How does a binder grip a patch where carboxylates crowd around exposed greasy side chains? That was the problem posed by this site on an acyl carrier protein from Rhodobacterales: covering the hydrophobic groups risks stripping water from acids that then need other partners. All structures and outcomes here were predicted rather than measured, and real binding may differ.

Target sequence: MSSIATITTSIAKVRSDLDPEWLEPDTRMRADLGLTSIDLLNVLALVTQSIGKKIMYEPLLLPEGKPRAELTIGELAAFVDDNLDAAEPDVVAM

Starting nanobody: QVQLQESGGGLVQPGGSLRLSCAASGTPLSLYILGWYRQAPGKERELVASIFLSGRTKYAESVEGRFTISRDNVKNTLYLQMNSLKPEDTAMYYCRDISSGSWGQGTQVTVSS

A model of the two together, with the target as the first chain:
Amino acid sequence: MSSIATITTSIAKVRSDLDPEWLEPDTRMRADLGLTSIDLLNVLALVTQSIGKKIMYEPLLLPEGKPRAELTIGELAAFVDDNLDAAEPDVVAM
Amino acid sequence: QVQLQESGGGLVQPGGSLRLSCAASGTPLSLYILGWYRQAPGKERELVASIFLSGRTKYAESVEGRFTISRDNVKNTLYLQMNSLKPEDTAMYYCRDISSGSWGQGTQVTVSS
Repeated sequence: MSSIATITTSIAKVRSDLDPEWLEPDTRMRADLGLTSIDLLNVLALVTQSIGKKIMYEPLLLPEGKPRAELTIGELAAFVDDNLDAAEPDVVAM
Repeated sequence: QVQLQESGGGLVQPGGSLRLSCAASGTPLSLYILGWYRQAPGKERELVASIFLSGRTKYAESVEGRFTISRDNVKNTLYLQMNSLKPEDTAMYYCRDISSGSWGQGTQVTVSS
């Protein structure tokens, strides 16, 4: 499952009325979907759970210590992909 | 709690047009992510068109280019303009706050020669 699909599925779990098919990389989490900060944290927790690897979201959410005003699905997906490839080498886990 | 009432359905020939209305009371529609859904006999409800809080719109592939969702915040009304109607568009149409758990009665659209 791609990072986009994982994220849209996780959004649909937090907002069960939202069809993942309608969520696109350029969809804005606050402006388009009205996700609160708590909603976003729940989405990130579900993404982490689905992936099974720890991801440090602070650089995404607080770039240089300052809260982001907005986040798109595509930006989250790119961050997840970068952190899967660069920060945690694949190790066969039990 | 927002209350939504659909209207504007009817019988129309293929190639024809209809405009559905969804009147809201209680709260401004601008506060909600809104959608039009449809349900044909024997099928599950499907999201046909949506309008996000920002005003961005999105459509099912089957209706893109033919249907237009819009919101009039002064009249507190959501619209679905349906052009170039096909028999496949025959369904009960519902408007809804996408996060809501309840469905209204809907308005029937029948496209028949």

Numbering runs sequentially along each chain, not by an antibody scheme. Initially, the binder's CDR2 lay against target A31, D32 and L33 and formed salt bridges with target E24, D26 and D32, while framework residues leaned on target W22.

## Mutant 1: S54->I

Basically, S54->I pushed predicted binding downward. In the parent sequence, this CDR2 serine hydrogen-bonded to target D32 while its backbone paired with that of target A31. The mutant had no reliable docking, plausibly because isoleucine put a branched hydrocarbon where the acid had met a hydroxyl.

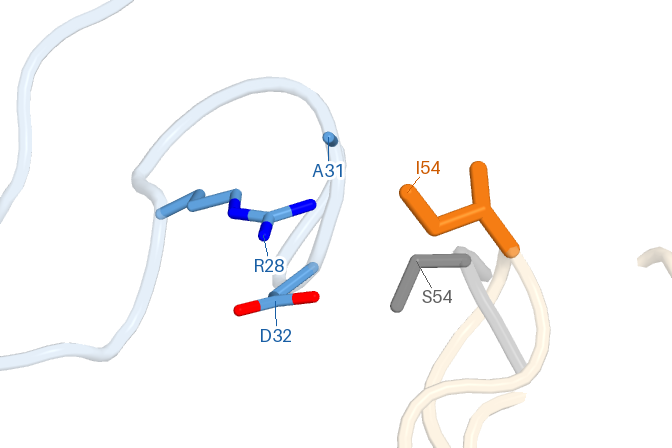
S54->I, with the old side chain gray, the new one orange, and target R28, A31 and D32 blue. Throughout, dashed lines are the polar contacts of just the one model drawn; the text follows the consensus of the predictions, so the two can differ.

## Mutant 2: I33->Y

Relative to the parent sequence, I33->Y was predicted to bind worse. The CDR1 isoleucine had rested against target L33, a simple aliphatic match. With tyrosine the placement became uncertain, perhaps because the larger, more polar ring did not fit.

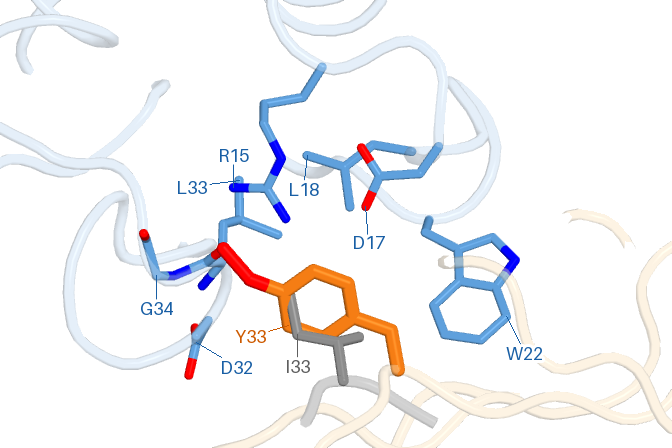
Binder I33->Y near target L18, W22, D32 and L33.

## Mutant 3: S54->G

The S54->G mutant underperformed the parent sequence in modelled binding. No convincing complex emerged, and bulk could not be the cause this time. Like isoleucine, glycine lacked the hydroxyl that engaged target D32, and it may also have loosened the loop.

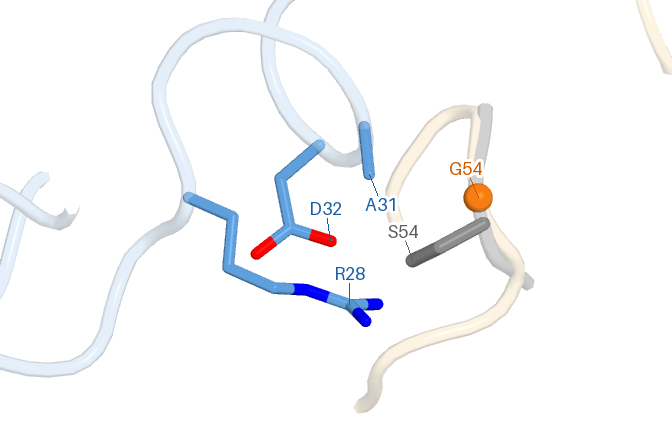
S54->G beside target R28, A31 and D32.

## Mutant 4: Y59->V

Y59->V moved computed binding upward and was carried forward. Tyrosine and valine both merely grazed target W22, so local contacts did not explain the gain. Elsewhere, binder S54 acquired a hydrogen bond to target R28 and binder S99 settled against target D17, suggesting an indirect effect on how the nanobody sat.

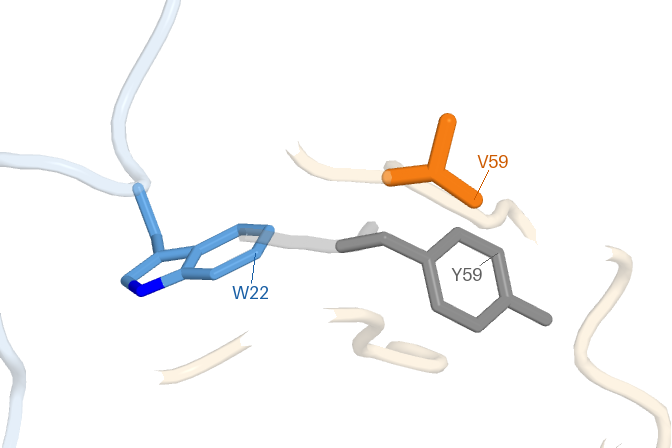
Y59->V with target W22.

## Mutant 5: F52->I

Against the parent sequence, F52->I was expected to bind far worse. The CDR2 phenylalanine had lain across target D32 and L33, whereas the mutant found no dependable position. A short, branched side chain probably could not replace that broad, flat face.

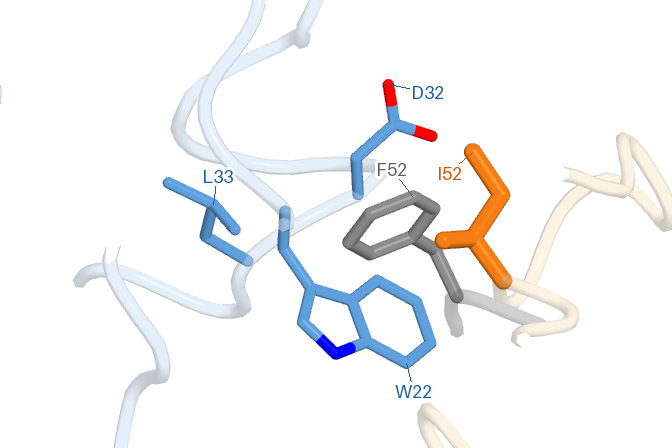
F52->I among target W22, D32 and L33.

## Mutant 6: R56->Q

The R56->Q mutant's predicted binding fell far below that of the parent sequence. This CDR2 arginine had formed salt bridges with target D26 and D32 and a hydrogen bond with target T27. Glutamine can donate hydrogen bonds but lacks the charge and reach, which may be why the complex became ill-defined.

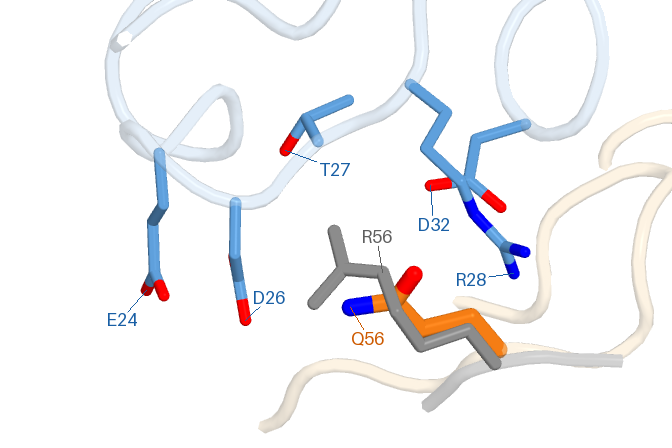
R56->Q facing target D26, T27, R28 and D32.

## Mutant 7: F52->L

In essence, F52->L lowered modelled binding. The loss was less severe than with isoleucine, but the docking was again unreliable. Greasiness alone apparently could not reproduce the ring's fit over target D32 and L33.

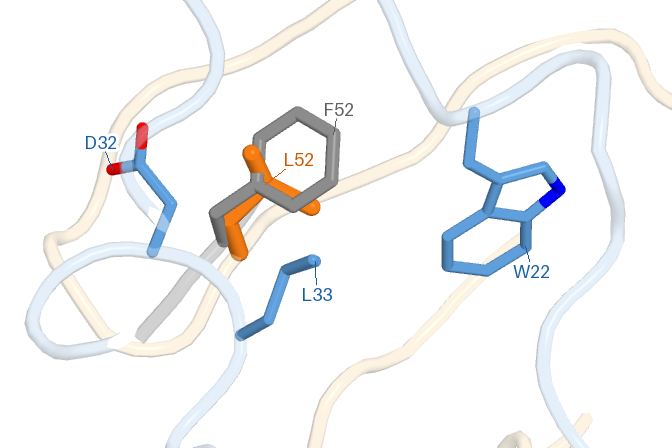
F52->L near target W22, D32 and L33.

## Mutant 8: L53->R + R56->G

Relative to the parent sequence, L53->R + R56->G was predicted to bind far worse. Binder L53 had paired backbones with target D32, and binder R56 had bridged target D26 and D32. The mutant could not be placed with confidence. An arginine moved along the loop seemed no substitute, though the edits' separate effects were unresolved.

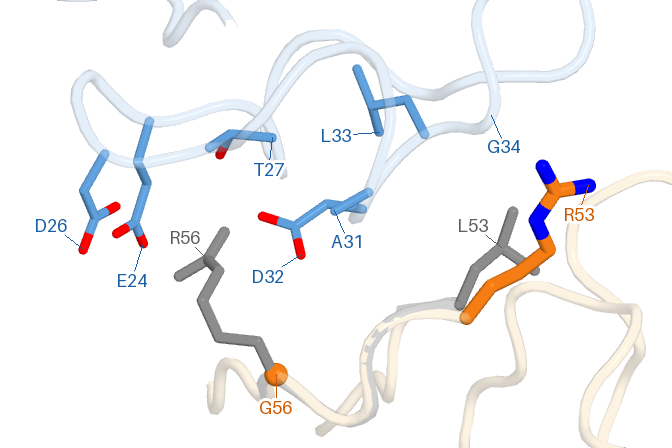
L53->R + R56->G laid onto the parent's pose, with target D26, T27, D32 and L33.

## Mutant 9: S54->E

The S54->E mutant trailed the parent sequence badly in computed binding. The serine by now hydrogen-bonded to target R28 and D32, and replacing it left no trustworthy arrangement. Glutamate might have suited the arginine, but its length and repulsion from the aspartate probably mattered more.

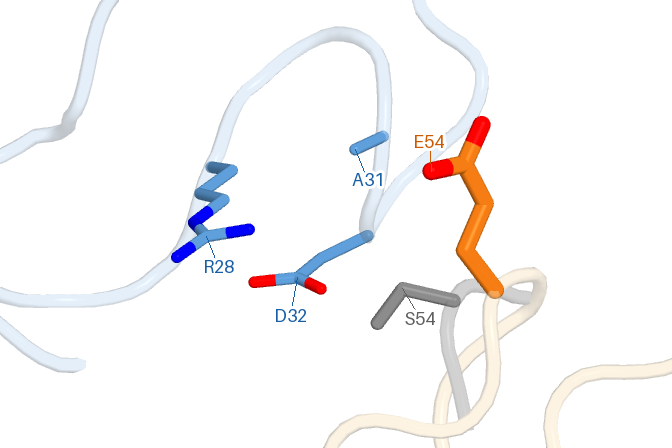
S54->E beside target R28, A31 and D32.

## Mutant 10: S54->N

S54->N drove predicted binding sharply downward. Even this neutral, polar replacement left the orientation uncertain. Taken with the earlier substitutions, it suggested that the space by target R28, A31 and D32 called specifically for a small hydroxyl side chain.

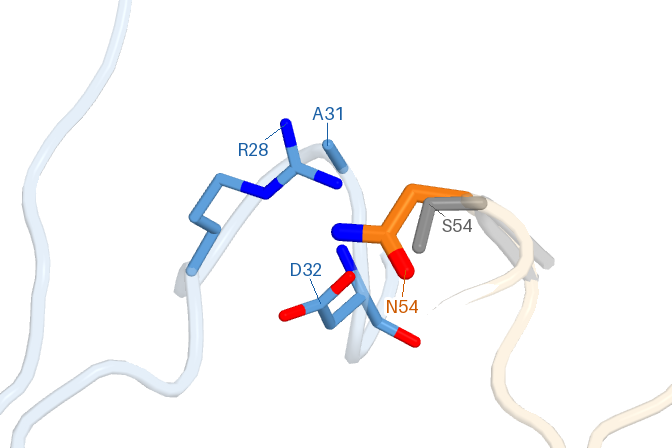
S54->N laid onto the parent's pose, with target R28, A31 and D32.

## Mutant 11: L53->I

Compared with the parent sequence, L53->I was expected to bind worse. Leucine had nestled against target D32 with their backbones hydrogen-bonded, but its isomer gave no clear docking. Branching next to the main chain may have disturbed that pairing.

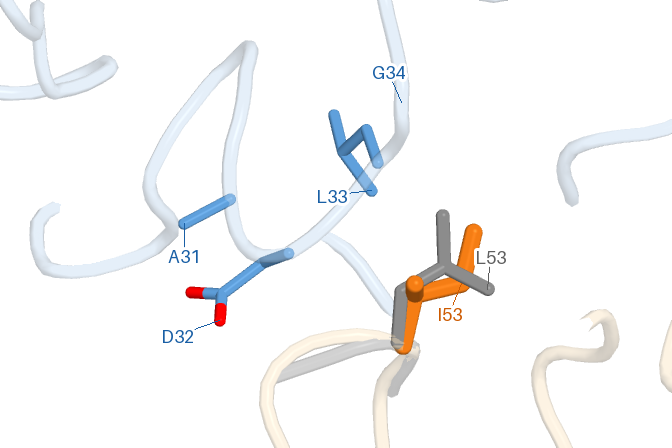
L53->I along target A31, D32, L33 and G34.

## Mutant 12: L53->F

The L53->F mutant greatly underperformed the parent sequence in modelled binding. Leucine's fit against target D32 gave way to an unresolved interface. A rigid ring may have been the wrong shape for this turn of CDR2.

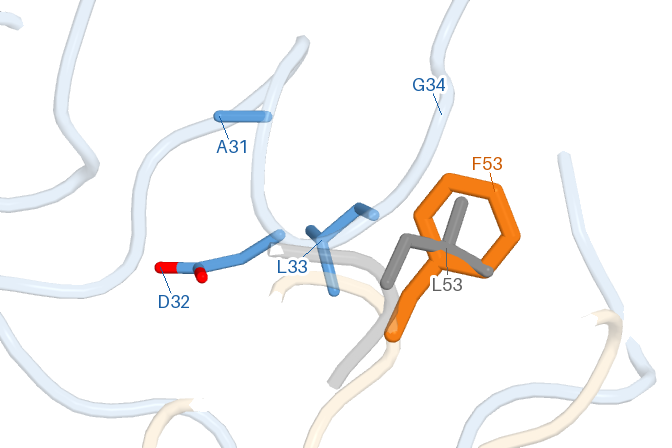
L53->F near target A31, D32, L33 and G34.

## Mutant 13: I98->G

Basically, I98->G pushed predicted binding upward, and it was kept. The CDR3 isoleucine had only brushed target D17, and glycine lightly touched target D17, L18 and W22. Binder I33 gained packing against target W22 as binder K58 lost it, and binder R56 came near the like-charged target R28. Removing a largely idle side chain perhaps let the interface resettle.

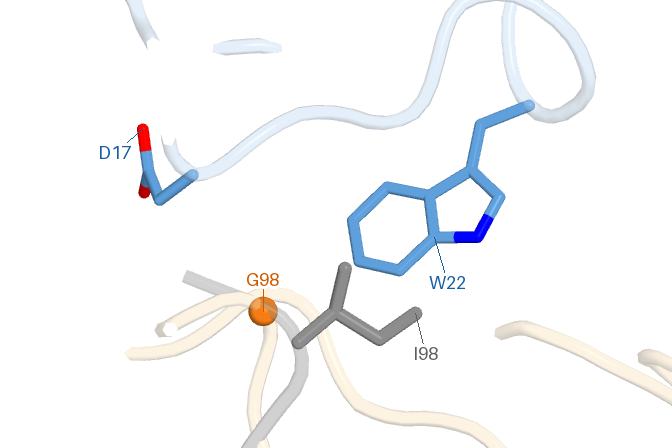
I98->G with target D17 and W22.

## Mutant 14: F52->Y

Relative to the parent sequence, F52->Y was computed to bind better and was carried forward. The ring still covered target D32 and L33 but now also met target W22 and T27, hydrogen-bonding to the tryptophan's backbone. Tyrosine apparently preserved the aromatic fit while adding a polar anchor.

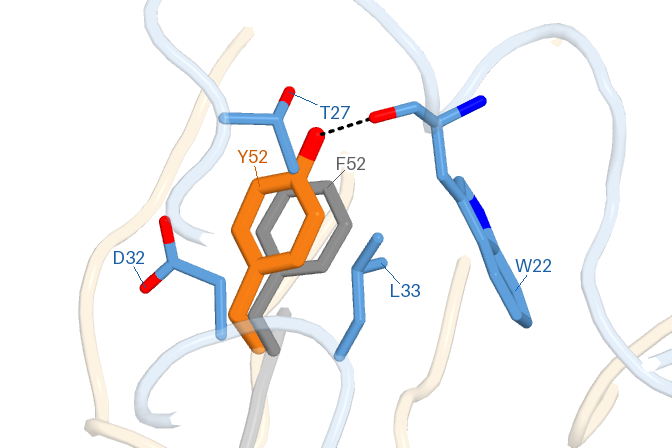
F52->Y among target W22, T27, D32 and L33.

## Mutant 15: L53->F

Tried on the updated parent sequence, L53->F fell far short of it in predicted binding. This time the backbone bond to target D32 survived, packing extended to target L33 and G34, and binder R56 gained a hydrogen bond to the backbone of target D26. These contacts did not explain the loss, a reminder that more touching need not mean a better fit.

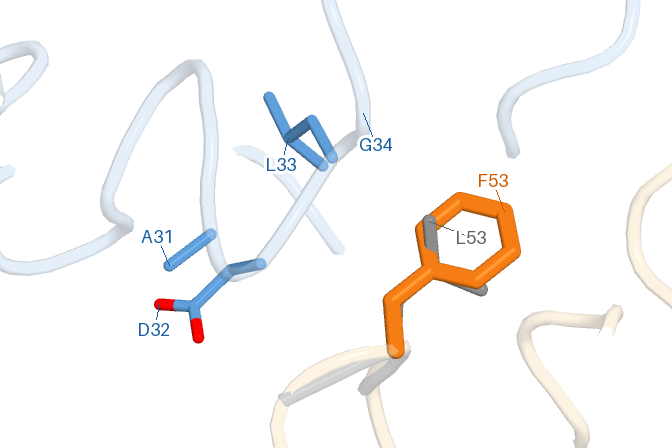
L53->F beside target A31, D32, L33 and G34.

## Mutant 16: Y52->H

Y52->H sent modelled binding steeply downward. Tyrosine had spanned target W22, T27, D32 and L33, while histidine yielded no credible complex. Its smaller, more polar ring probably could neither cover that surface nor reach the tryptophan's backbone.

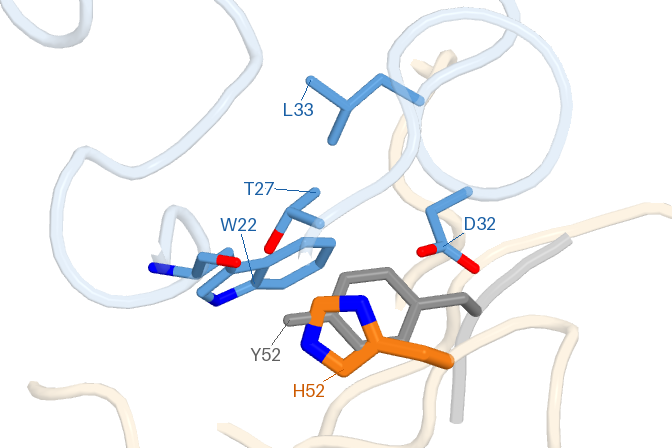
Y52->H facing target W22, T27, D32 and L33.

## Mutant 17: S50->Y + G101->K

Against the parent sequence, S50->Y + G101->K was predicted to bind better, and both edits were kept. The CDR2 serine had scarcely reached target W22, whereas tyrosine pressed against it and hydrogen-bonded to target E24. Binder Y52 also gained a hydrogen bond to target T27, and binder R56 packed against target D32. CDR3 position 101 made no lasting contact before or after, but lysine could have complemented the acidic target from a distance, so neither edit could be credited alone.

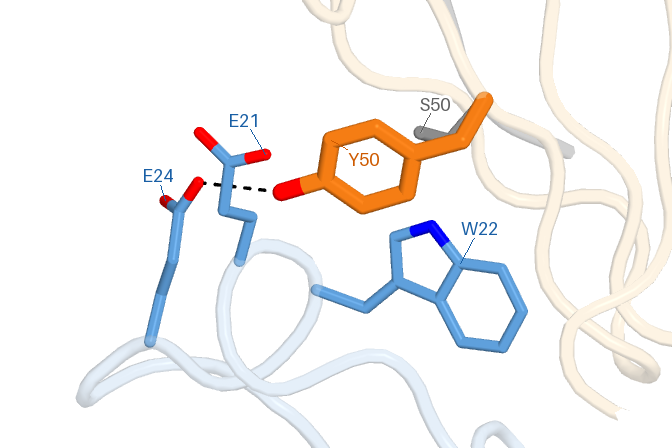
S50->Y near target E21, W22 and E24.

## Mutant 18: Y50->F

The Y50->F mutant roughly paralleled the parent sequence in expected binding, so tyrosine stayed. Phenylalanine retained the contact with target W22 but gave up the hydrogen bond to target E24. That bond seemed to add little, perhaps because water served the glutamate equally well.

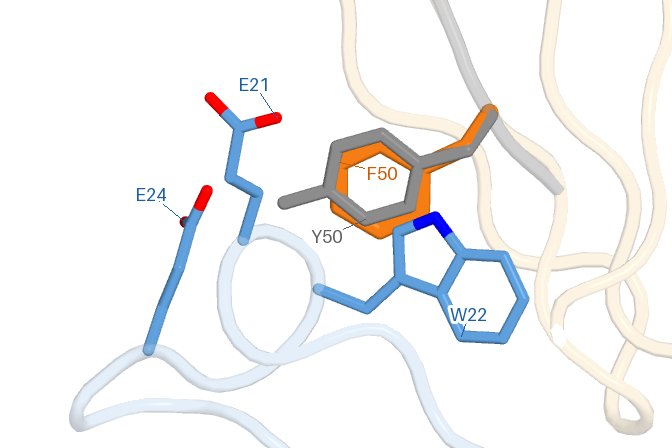
Y50->F near target E21, W22 and E24.

## The resulting design

The best design combined Y59->V + I98->G + F52->Y + S50->Y + G101->K. It was predicted to bind far better than the starting nanobody, with a confidently modelled interface.

Final sequence: QVQLQESGGGLVQPGGSLRLSCAASGTPLSLYILGWYRQAPGKERELVAYIYLSGRTKVAESVEGRFTISRDNVKNTLYLQMNSLKPEDTAMYYCRDGSSKSWGQGTQVTVSS

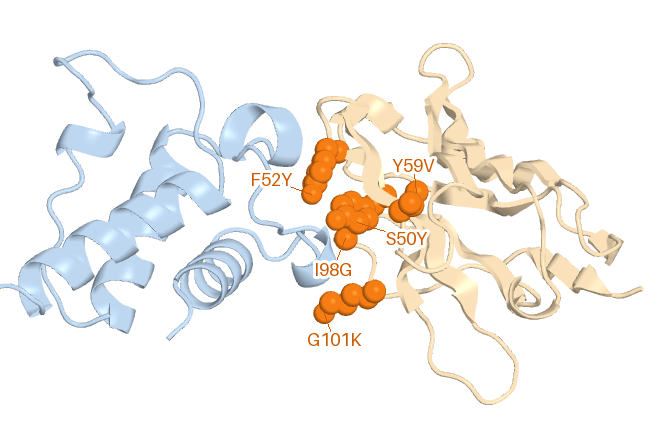
The final complex, with the target pale blue, the binder pale orange and side chains changed from the start as orange spheres.

The predictions favored an interface carried by the binder's CDR2. At its core were tyrosine at 52 reaching from target L33 to W22, leucine at 53 and serine at 54 paired with the target backbone, and arginine at 56 bridging target D26 and D32. Around it, binder I33 and an aromatic ring at 50, with or without a hydroxyl, covered target W22, while binder K58 met target E24 and D26. Smaller residues were preferred at the lightly engaged binder positions 59 and 98.

The changes to avoid, by these predictions, were aliphatic residues or histidine at binder position 52, beta-branching or a ring at 53, loss of the serine at 54 or the charge at 56, and tyrosine at 33. The favored binder laid rings over the target's tryptophan and gave the surrounding acids well-placed hydroxyls and positive charges.